# Editing a nanobody against a DinB-like protein

The starting design is a nanobody whose three binding loops, CDR1, CDR2 and CDR3, rest against a helix and nearby loops of a bacterial DinB-like domain-containing protein. All structures and outcomes here are computed predictions, not measurements.

Target: MSDIALFRVLLLHIGAIRQTVSRFSCYFGEMEPWLSGTLTGVHPVPRAVLHCFEQARADLDSWTAGLTPEQLWARPLGLGPAGFHIRHAARSIDRLFTYVQGGLLDEAQMHLLGTEMEAGASREELLDEFGRVTGRVSEQLRALDPAKLEEARGVGRKQLPSTVAGLLIHIAEHTQRHVGEAIVTVRVLKAL

Starting nanobody: EVQLQESGGGLVQAGGSLRLSCAASGSTSSILRMGWYRQAPGKQREVVAVIFDSGSTKYVDSVKGRFTISRDNAKNTVYLQMNSLKPEDTAVYYCNVIVDDPYPYAEWGKGTLVTVSS

Structure prediction before any mutation:
């Protein structure tokens, strides 16, 4: 039975349907960015990355609300800390975008990589760093010349073959992977 | 893959010296940076000194002038010469490398204990 059909049936039996109506209202009221009809002036590939950043930030805002640094850096059941995944996602976006631009990592980026596991950052510090990195990269994506999307790029010192478009898709994939790991870690933490 | 092996830790009196070594093996041509971190009892792990493949170095302020990081590229080994040691230098010292293979990541040694007695 479809959720729409169930919803209409329950409306006819008012007393018991408030929970079902609430679920449908939440479902229909929370439009995911990729379905929003926004950013139509941006090429579909960088647009998808921009929508990925919007979704990632919304998920992080929601799932980390009220968490202390102790909770963010806990390792429930031996999982990597949620704080690590948030930080790693942000710093990986920065590093991967360096490859989009045809560069190699600099000393500051290597220092930041080496400190990803240092515990103690607050929710505000982690989300601020995520917002700064995604904001800066988003400005570059809005200005990206679409003719560059098929250009070859080397990844790392080995110069493994990729493209501008391939790296952009990987940025979105990698970001959502680590946001998902952060969410699961928070859910495990709250269930214990 | 890169494997790290620390050595050189031990017990030393205040004012004394120790030299830590960390030998890297495996895919060592991909190492971008080597360094030392430390963790004192009840404290967060902190950076002590790093050396980049460019030869550039950085130190935490509390060790400047007392500790020297150096690198033997032929042996893929990083050293930390620790002079004028103080009791507050007591910690587990961890070797760290940044490896770019195929992506950048950090690799850590298991640590070596340095105890500075007063």
């Amino acid at each position: 039975m479809s959720d729409i059909a169930l919803f209409r049936v329950l409306l006819l039996h008012i007393g018991a349907i408030r929970q079902t109506v609430s679920r449908f209202s939440c479902y229909f009221g929370e439009m995911e960015p990729w379905l929003s009809g926004t950013l139509t002036g941006v090429h579909p590939v960088p647009r998808a990355v921009l929508h990925c950043f919007e979704q990632a930030r919304a998920d992080l805002d929601s799932w980390t609300a009220g968490l202390t640094p102790e909770q963010l850096w806990a390792r429930p059941l031996g999982l990597g800390p949620a704080g690590f995944h948030i930080r790693h996602a942000a710093r990986s976006i920065d590093r991967l975008f360096t490859y989009v631009q045809g560069g190699l990592l600099d000393e500051a980026q290597m220092h930041l990589l080496g400190t990803e596991m240092e515990a103690g950052a607050s929710r505000e510090e982690l989300l601020d760093e995520f917002g700064r990195v995604t904001g800066r990269v988003s400005e570059q994506l809005r200005a990206l010349d679409p003719a560059k999307l098929e250009e070859a790029r080397g990844v790392g010192r080995k110069q493994l073959p990729s493209t501008v478009a391939g790296l952009l898709i990987h940025i979105a994939e990698h970001t959502q992977r680590h946001v998902g790991e952060a969410i699961v870690t928070v859910r495990v933490l709250k269930a214990l | 893959e890169v494997q790290l092996q620390e050595s050189g830790g031990g017990l030393v009196q205040a004012g004394g010296s120790l030299r830590l070594s960390c030998a890297a093996s495996g895919s060592t041509s991909s190492i971008l940076r080597m360094g030392w971190y430390r963790q004192a009892p009840g404290k967060q792990r902190e950076v002590v000194a790093v050396i980049f493949d460019s030869g550039s170095t950085k130190y935490v302020d509390s060790v400047k002038g007392r500790f020297t990081i150096s690198r033997d590229n032929a042996k893929n080994t990083v050293y930390l010469q620790m002079n004028s040691l103080k009791p507050e230098d007591t910690a587990v010292y961890y070797c760290n490398v940044i490896v770019d293979d195929p992506y950048p990541y950090a690799e850590w040694g298991k640590g070596t204990l340095v105890t500075v007695s007063s």

Numbering is sequential along each chain, not by an antibody scheme. The binder's L32, F52 and I98 lie against a target helix carrying E107, M110 and L113, while its D53 and D101 pair with R157 and K158 in a target loop. Each round edits the best design so far, called the parent.

## Round 1

The binder's S54, in CDR2, only grazes the target's E107. What does S54→Y do?

Predicted affinity holds steady, and the parent stays. Tyrosine forms a hydrogen bond to E107, which may be worth little where water can serve equally well.

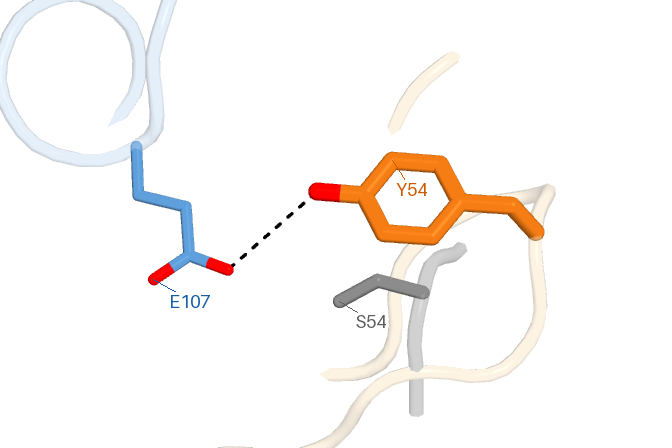
S54→Y beside the target's E107, with the old side chain gray, the new one orange and target residues blue. These views use one predicted model apiece and draw its polar contacts as dashes; some don't hold up in repeat predictions, and the text doesn't count them.

## Round 2

In CDR1, R33 brushes the target's M110, H111 and G114. How does R33→M fare?

It brings a predicted gain and becomes the parent. Methionine packs against M110, and the binder's framework residue Y37 settles onto the target's G114. A flexible, nonpolar side chain probably suits this patch better than a charge with no partner.

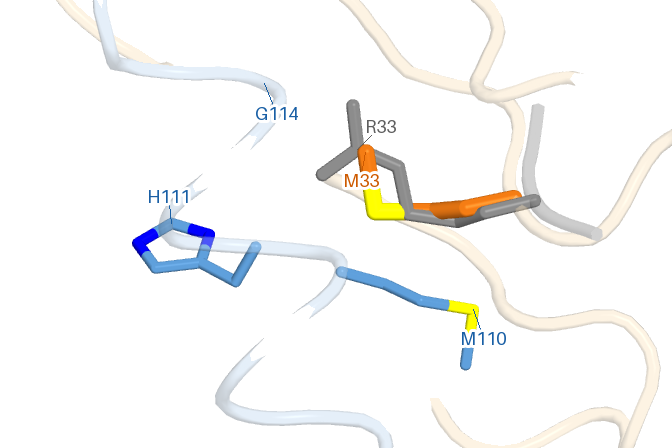
R33→M with the target's M110, H111 and G114.

## Round 3

Two CDR3 residues make glancing contact, N96 with the target's G114 and Y103 with its V155. What follows from N96→L/Y103→V?

Predicted affinity is essentially unchanged, so neither edit is kept. Both replacements remain as loosely engaged as before. The binder's Y37 and Q44 lose their contacts with the target's G114 and A119, at no evident cost.

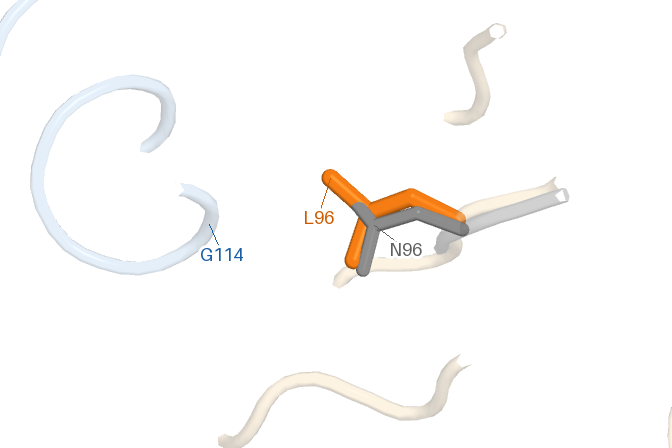
N96→L near the target's G114.

## Round 4

L32 in CDR1 rests on the target's M110 and R157, while K58 in CDR2 skims its H111. What is the effect of L32→I/K58→N?

The pair gives a predicted loss and is dropped. Isoleucine keeps leucine's partners, and asparagine finds no lasting contact. Altered branching at 32 or shorter reach at 58 could be responsible; this round cannot separate them.

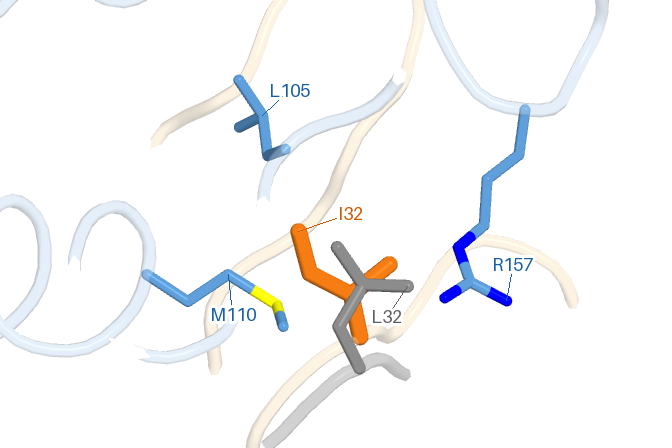
L32→I with the target's L105, M110 and R157.

## Round 5

T28, in CDR1, has no stable contact with the target. Does T28→I matter?

The prediction stays level, and the parent stands. Isoleucine does not engage the target either. The binder's Y37 and Q44 again let go, suggesting that their contacts are dispensable.

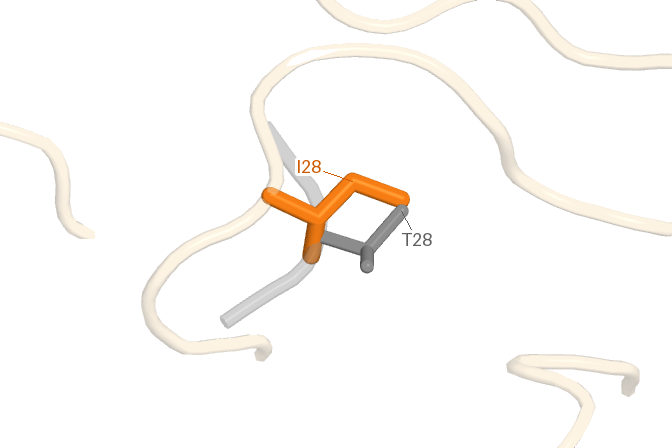
T28→I, with the old binder laid onto the new pose and no target residue close enough to draw.

## Round 6

Y105 in CDR3 just reaches the target's L113. What happens with Y105→W?

There is no clear predicted change, and the edit is set aside. Tryptophan also only grazes L113, so its larger ring apparently finds no extra surface to cover.

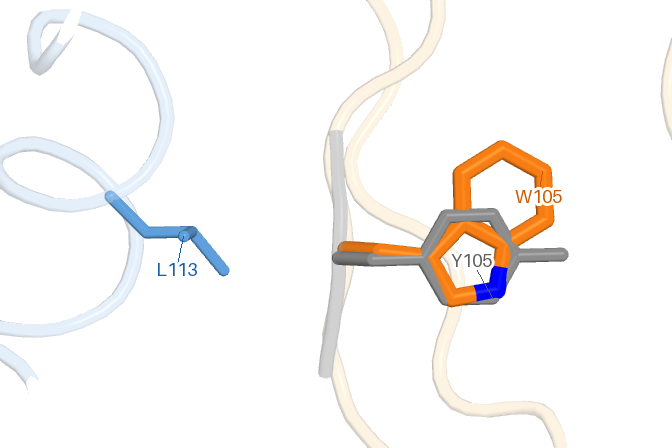
Y105→W near the target's L113.

## Round 7

F52 in CDR2 lies against the target's E107 and M110. What comes of F52→M?

Predicted affinity decreases, so phenylalanine stays. Methionine touches the same residues, while the binder's Y37 loses its packing on the target's G114. A flat, rigid ring may cover this part of the helix better than a flexible chain.

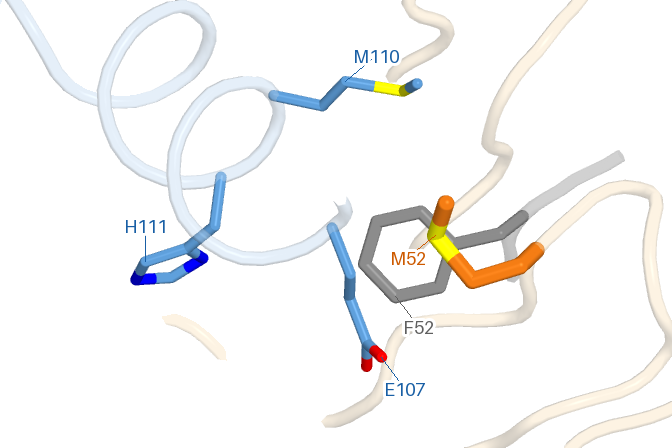
F52→M with the target's E107, M110 and H111.

## Round 8

D101 in CDR3 sits against the target's K158 and forms a salt bridge with it. How does D101→K compare?

The result is a predicted loss, and the parent is retained. The new lysine has no lasting target contact, although the binder's Y103 picks up the target's L96. The likely cause is that an attractive charge pair has been replaced by two positive charges.

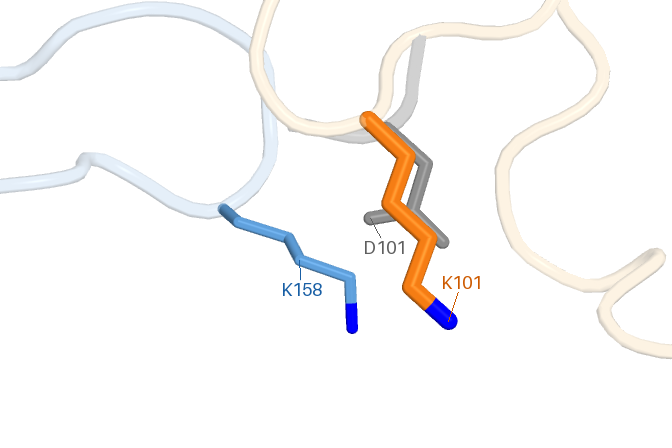
D101→K with the target's K158.

## Round 9

D100, also in CDR3, presses on the target's G156 and R157 and hydrogen-bonds to the R157 backbone. What does D100→S change?

Predicted affinity decreases sharply, and the edit is discarded. Serine merely brushes the target's Y99 and G156. Contacts shift elsewhere too: the binder's S29 and Y103 gain partners, while its Y37, Q44 and S54 lose them. Aspartate probably anchors CDR3 to this positively charged loop, with a reach and charge that serine lacks.

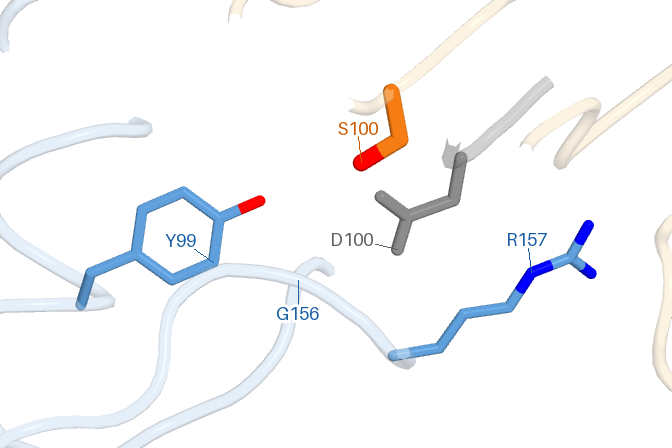
D100→S with the target's Y99, G156 and R157.

## Round 10

The binder's T28 sits clear of the target, and its K58 lightly touches the target's H111. What does T28→I/K58→Q yield?

Predicted affinity increases, and both edits enter the parent. I28 still touches nothing steadily, but Q58 hydrogen-bonds to the target's E107. In the framework, R45 forms a salt bridge with the target's E118 as the Y37 and Q44 contacts fall away.

Since T28→I alone was neutral, glutamine is the likelier source of the gain. It may reach a partner that the shorter asparagine of round 4 could not.

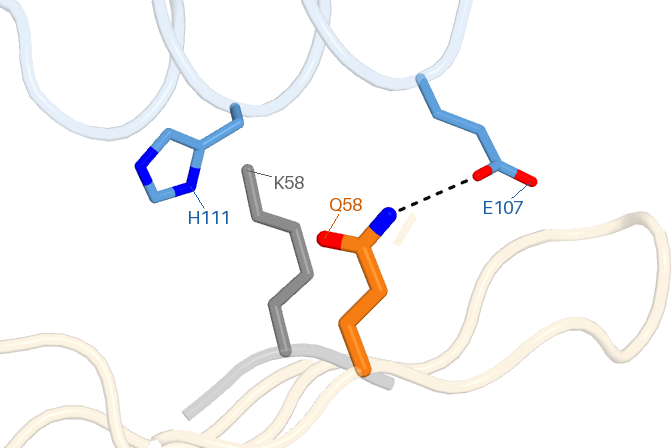
K58→Q with the target's E107 and H111.

## Round 11

The binder's L32 and F52 both lean on the target's M110, with L32 also against R157 and F52 against E107. How does L32→Y/F52→Y turn out?

A large predicted loss follows, and neither edit survives. Both tyrosines keep the old partners, and new hydrogen bonds run to the target's backbone from Y32 and the framework's Y37. However, the binder's M33 comes off the target's M110, and its R45 leaves E118. The added bulk may displace neighbouring side chains, though neither tyrosine can be blamed individually.

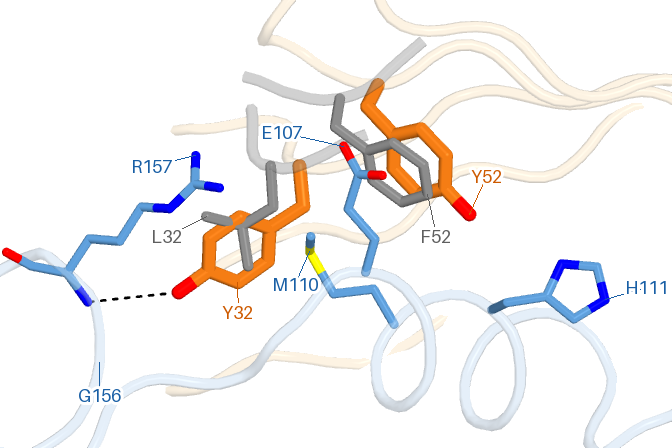
L32→Y/F52→Y with the target's E107, M110, H111, G156 and R157.

## Round 12

M33 in CDR1 packs against the target's M110. What happens with M33→Q?

Predicted affinity drops steeply, so methionine remains. Glutamine only skims the target's M110 and H111, and the binder's R45 loses its salt bridge. Glutamine is close to methionine in size but polar. Together with arginine's showing, this suggests that the site needs nonpolar packing.

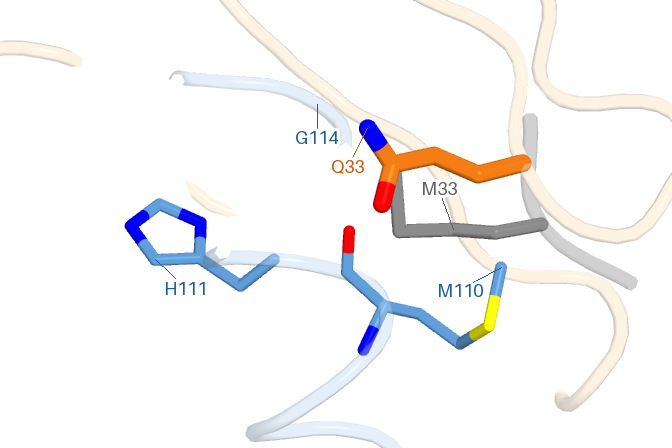
M33→Q with the target's M110, H111 and G114.

## Round 13

The binder's Y105 still lies at the edge of the target's L113. Does Y105→F make a difference?

Predicted binding is much the same, and the parent carries on. Phenylalanine makes the same faint contact. With three aromatic residues performing alike, neither the hydroxyl nor ring size seems important here.

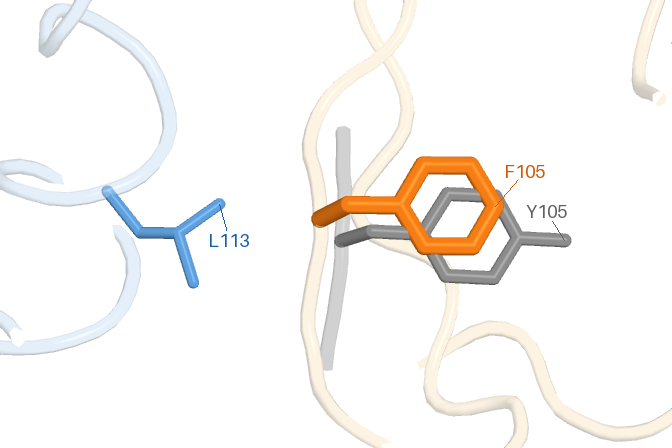
Y105→F near the target's L113.

## Round 14

I98 in CDR3 rests on the target's L113. What is the result of I98→V?

This is a predicted gain, and valine joins the parent. It keeps the L113 contact, while the binder's S30 meets the target's R157, its N96 hydrogen-bonds to the G114 backbone, and its A106 packs on G114. The binder's R45 loses some contact with E118. Removing a methyl group plausibly lets CDR3 sit closer to the helix, where glycine leaves room for an approach.

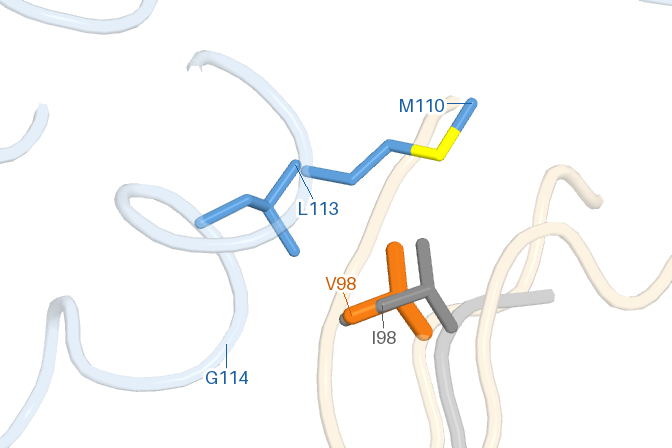
I98→V with the target's M110, L113 and G114.

## Round 15

V98 now occupies that CDR3 spot against the target's L113. What does V98→Y do?

The predicted loss is large, and valine stays. The variant cannot be placed on the target with confidence, so there are no reliable new contacts to describe. A ring too big for a tight space would fit the preference for valine over isoleucine.

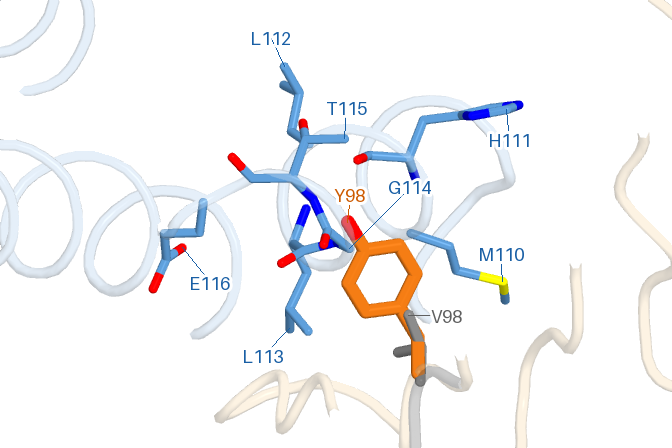
V98→Y, laid onto the earlier design's pose, with the target's helix from M110 to E116.

## Round 16

S30 in CDR1 lies against the target's R157, and S54 in CDR2 grazes its E107. How does S30→T/S54→R fare?

Predicted affinity hardly moves, and the pair is left behind. Threonine keeps the R157 contact, R54 brings a like charge close to R157, and the binder's W108 gains contact with the target's T115. Small effects may cancel, but the edits are not tested separately.

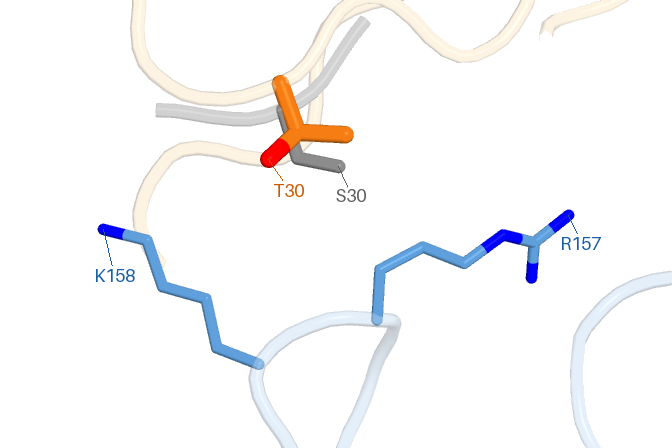
S30→T with the target's R157 and K158.

## Round 17

S56 in CDR2 hydrogen-bonds to the target's E107. What comes of S56→K?

The prediction shows no real change, so serine is kept. Lysine lies against E107 and forms a salt bridge, perhaps simply trading one polar interaction for another of similar value.

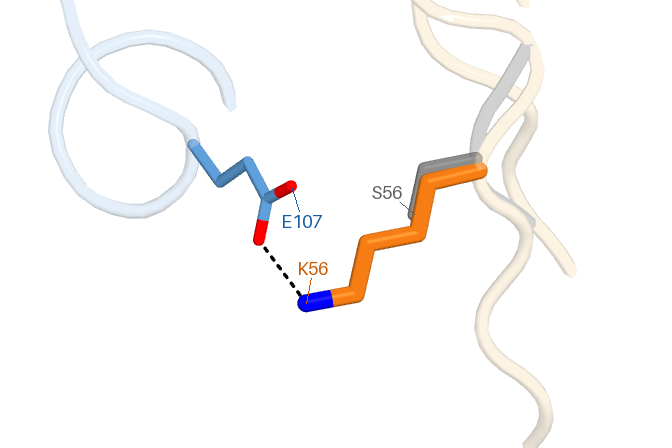
S56→K with the target's E107.

## The resulting design

The best design is the one from round 14, carrying T28→I/R33→M/K58→Q/I98→V. It shows a large predicted gain over the start, and its interface is modelled with confidence.

Final nanobody: EVQLQESGGGLVQAGGSLRLSCAASGSISSILMMGWYRQAPGKQREVVAVIFDSGSTQYVDSVKGRFTISRDNAKNTVYLQMNSLKPEDTAVYYCNVVVDDPYPYAEWGKGTLVTVSS

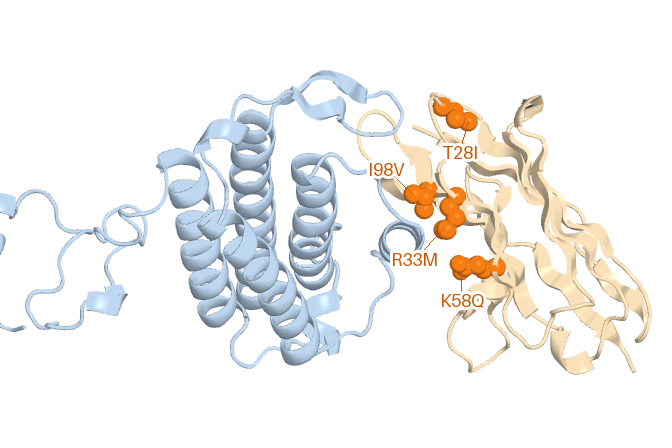
The whole final complex, with the target pale blue, the binder pale orange and side chains that differ from the start as orange spheres.

## What this target wants

On the target's helix around M110, H111 and L113, the predictions favor closely fitted nonpolar side chains: methionine at binder position 33, phenylalanine at 52 and a small valine at 98. Leucine at 32 is the safer choice, although its replacements come only in pairs of edits.

Toward the target's R157 and K158, they favor acidic residues. The binder's D100 holds the R157 backbone, and its untested D53 pairs with the side chain. D101 also fares better than lysine, although its salt bridge is not among the final design's contacts. Near the target's E107 and H111, glutamine at binder position 58 appears to supply useful hydrogen bonds, while 56 accepts serine or lysine. Binder positions 28, 54 and 105 tolerate the edits tried.

The predictions argue against polar side chains at 33, a large ring at 98, paired tyrosines at 32 and 52, serine at 100 and a reversed charge at 101. An extra hydrogen bond or salt bridge does not by itself bring a predicted gain.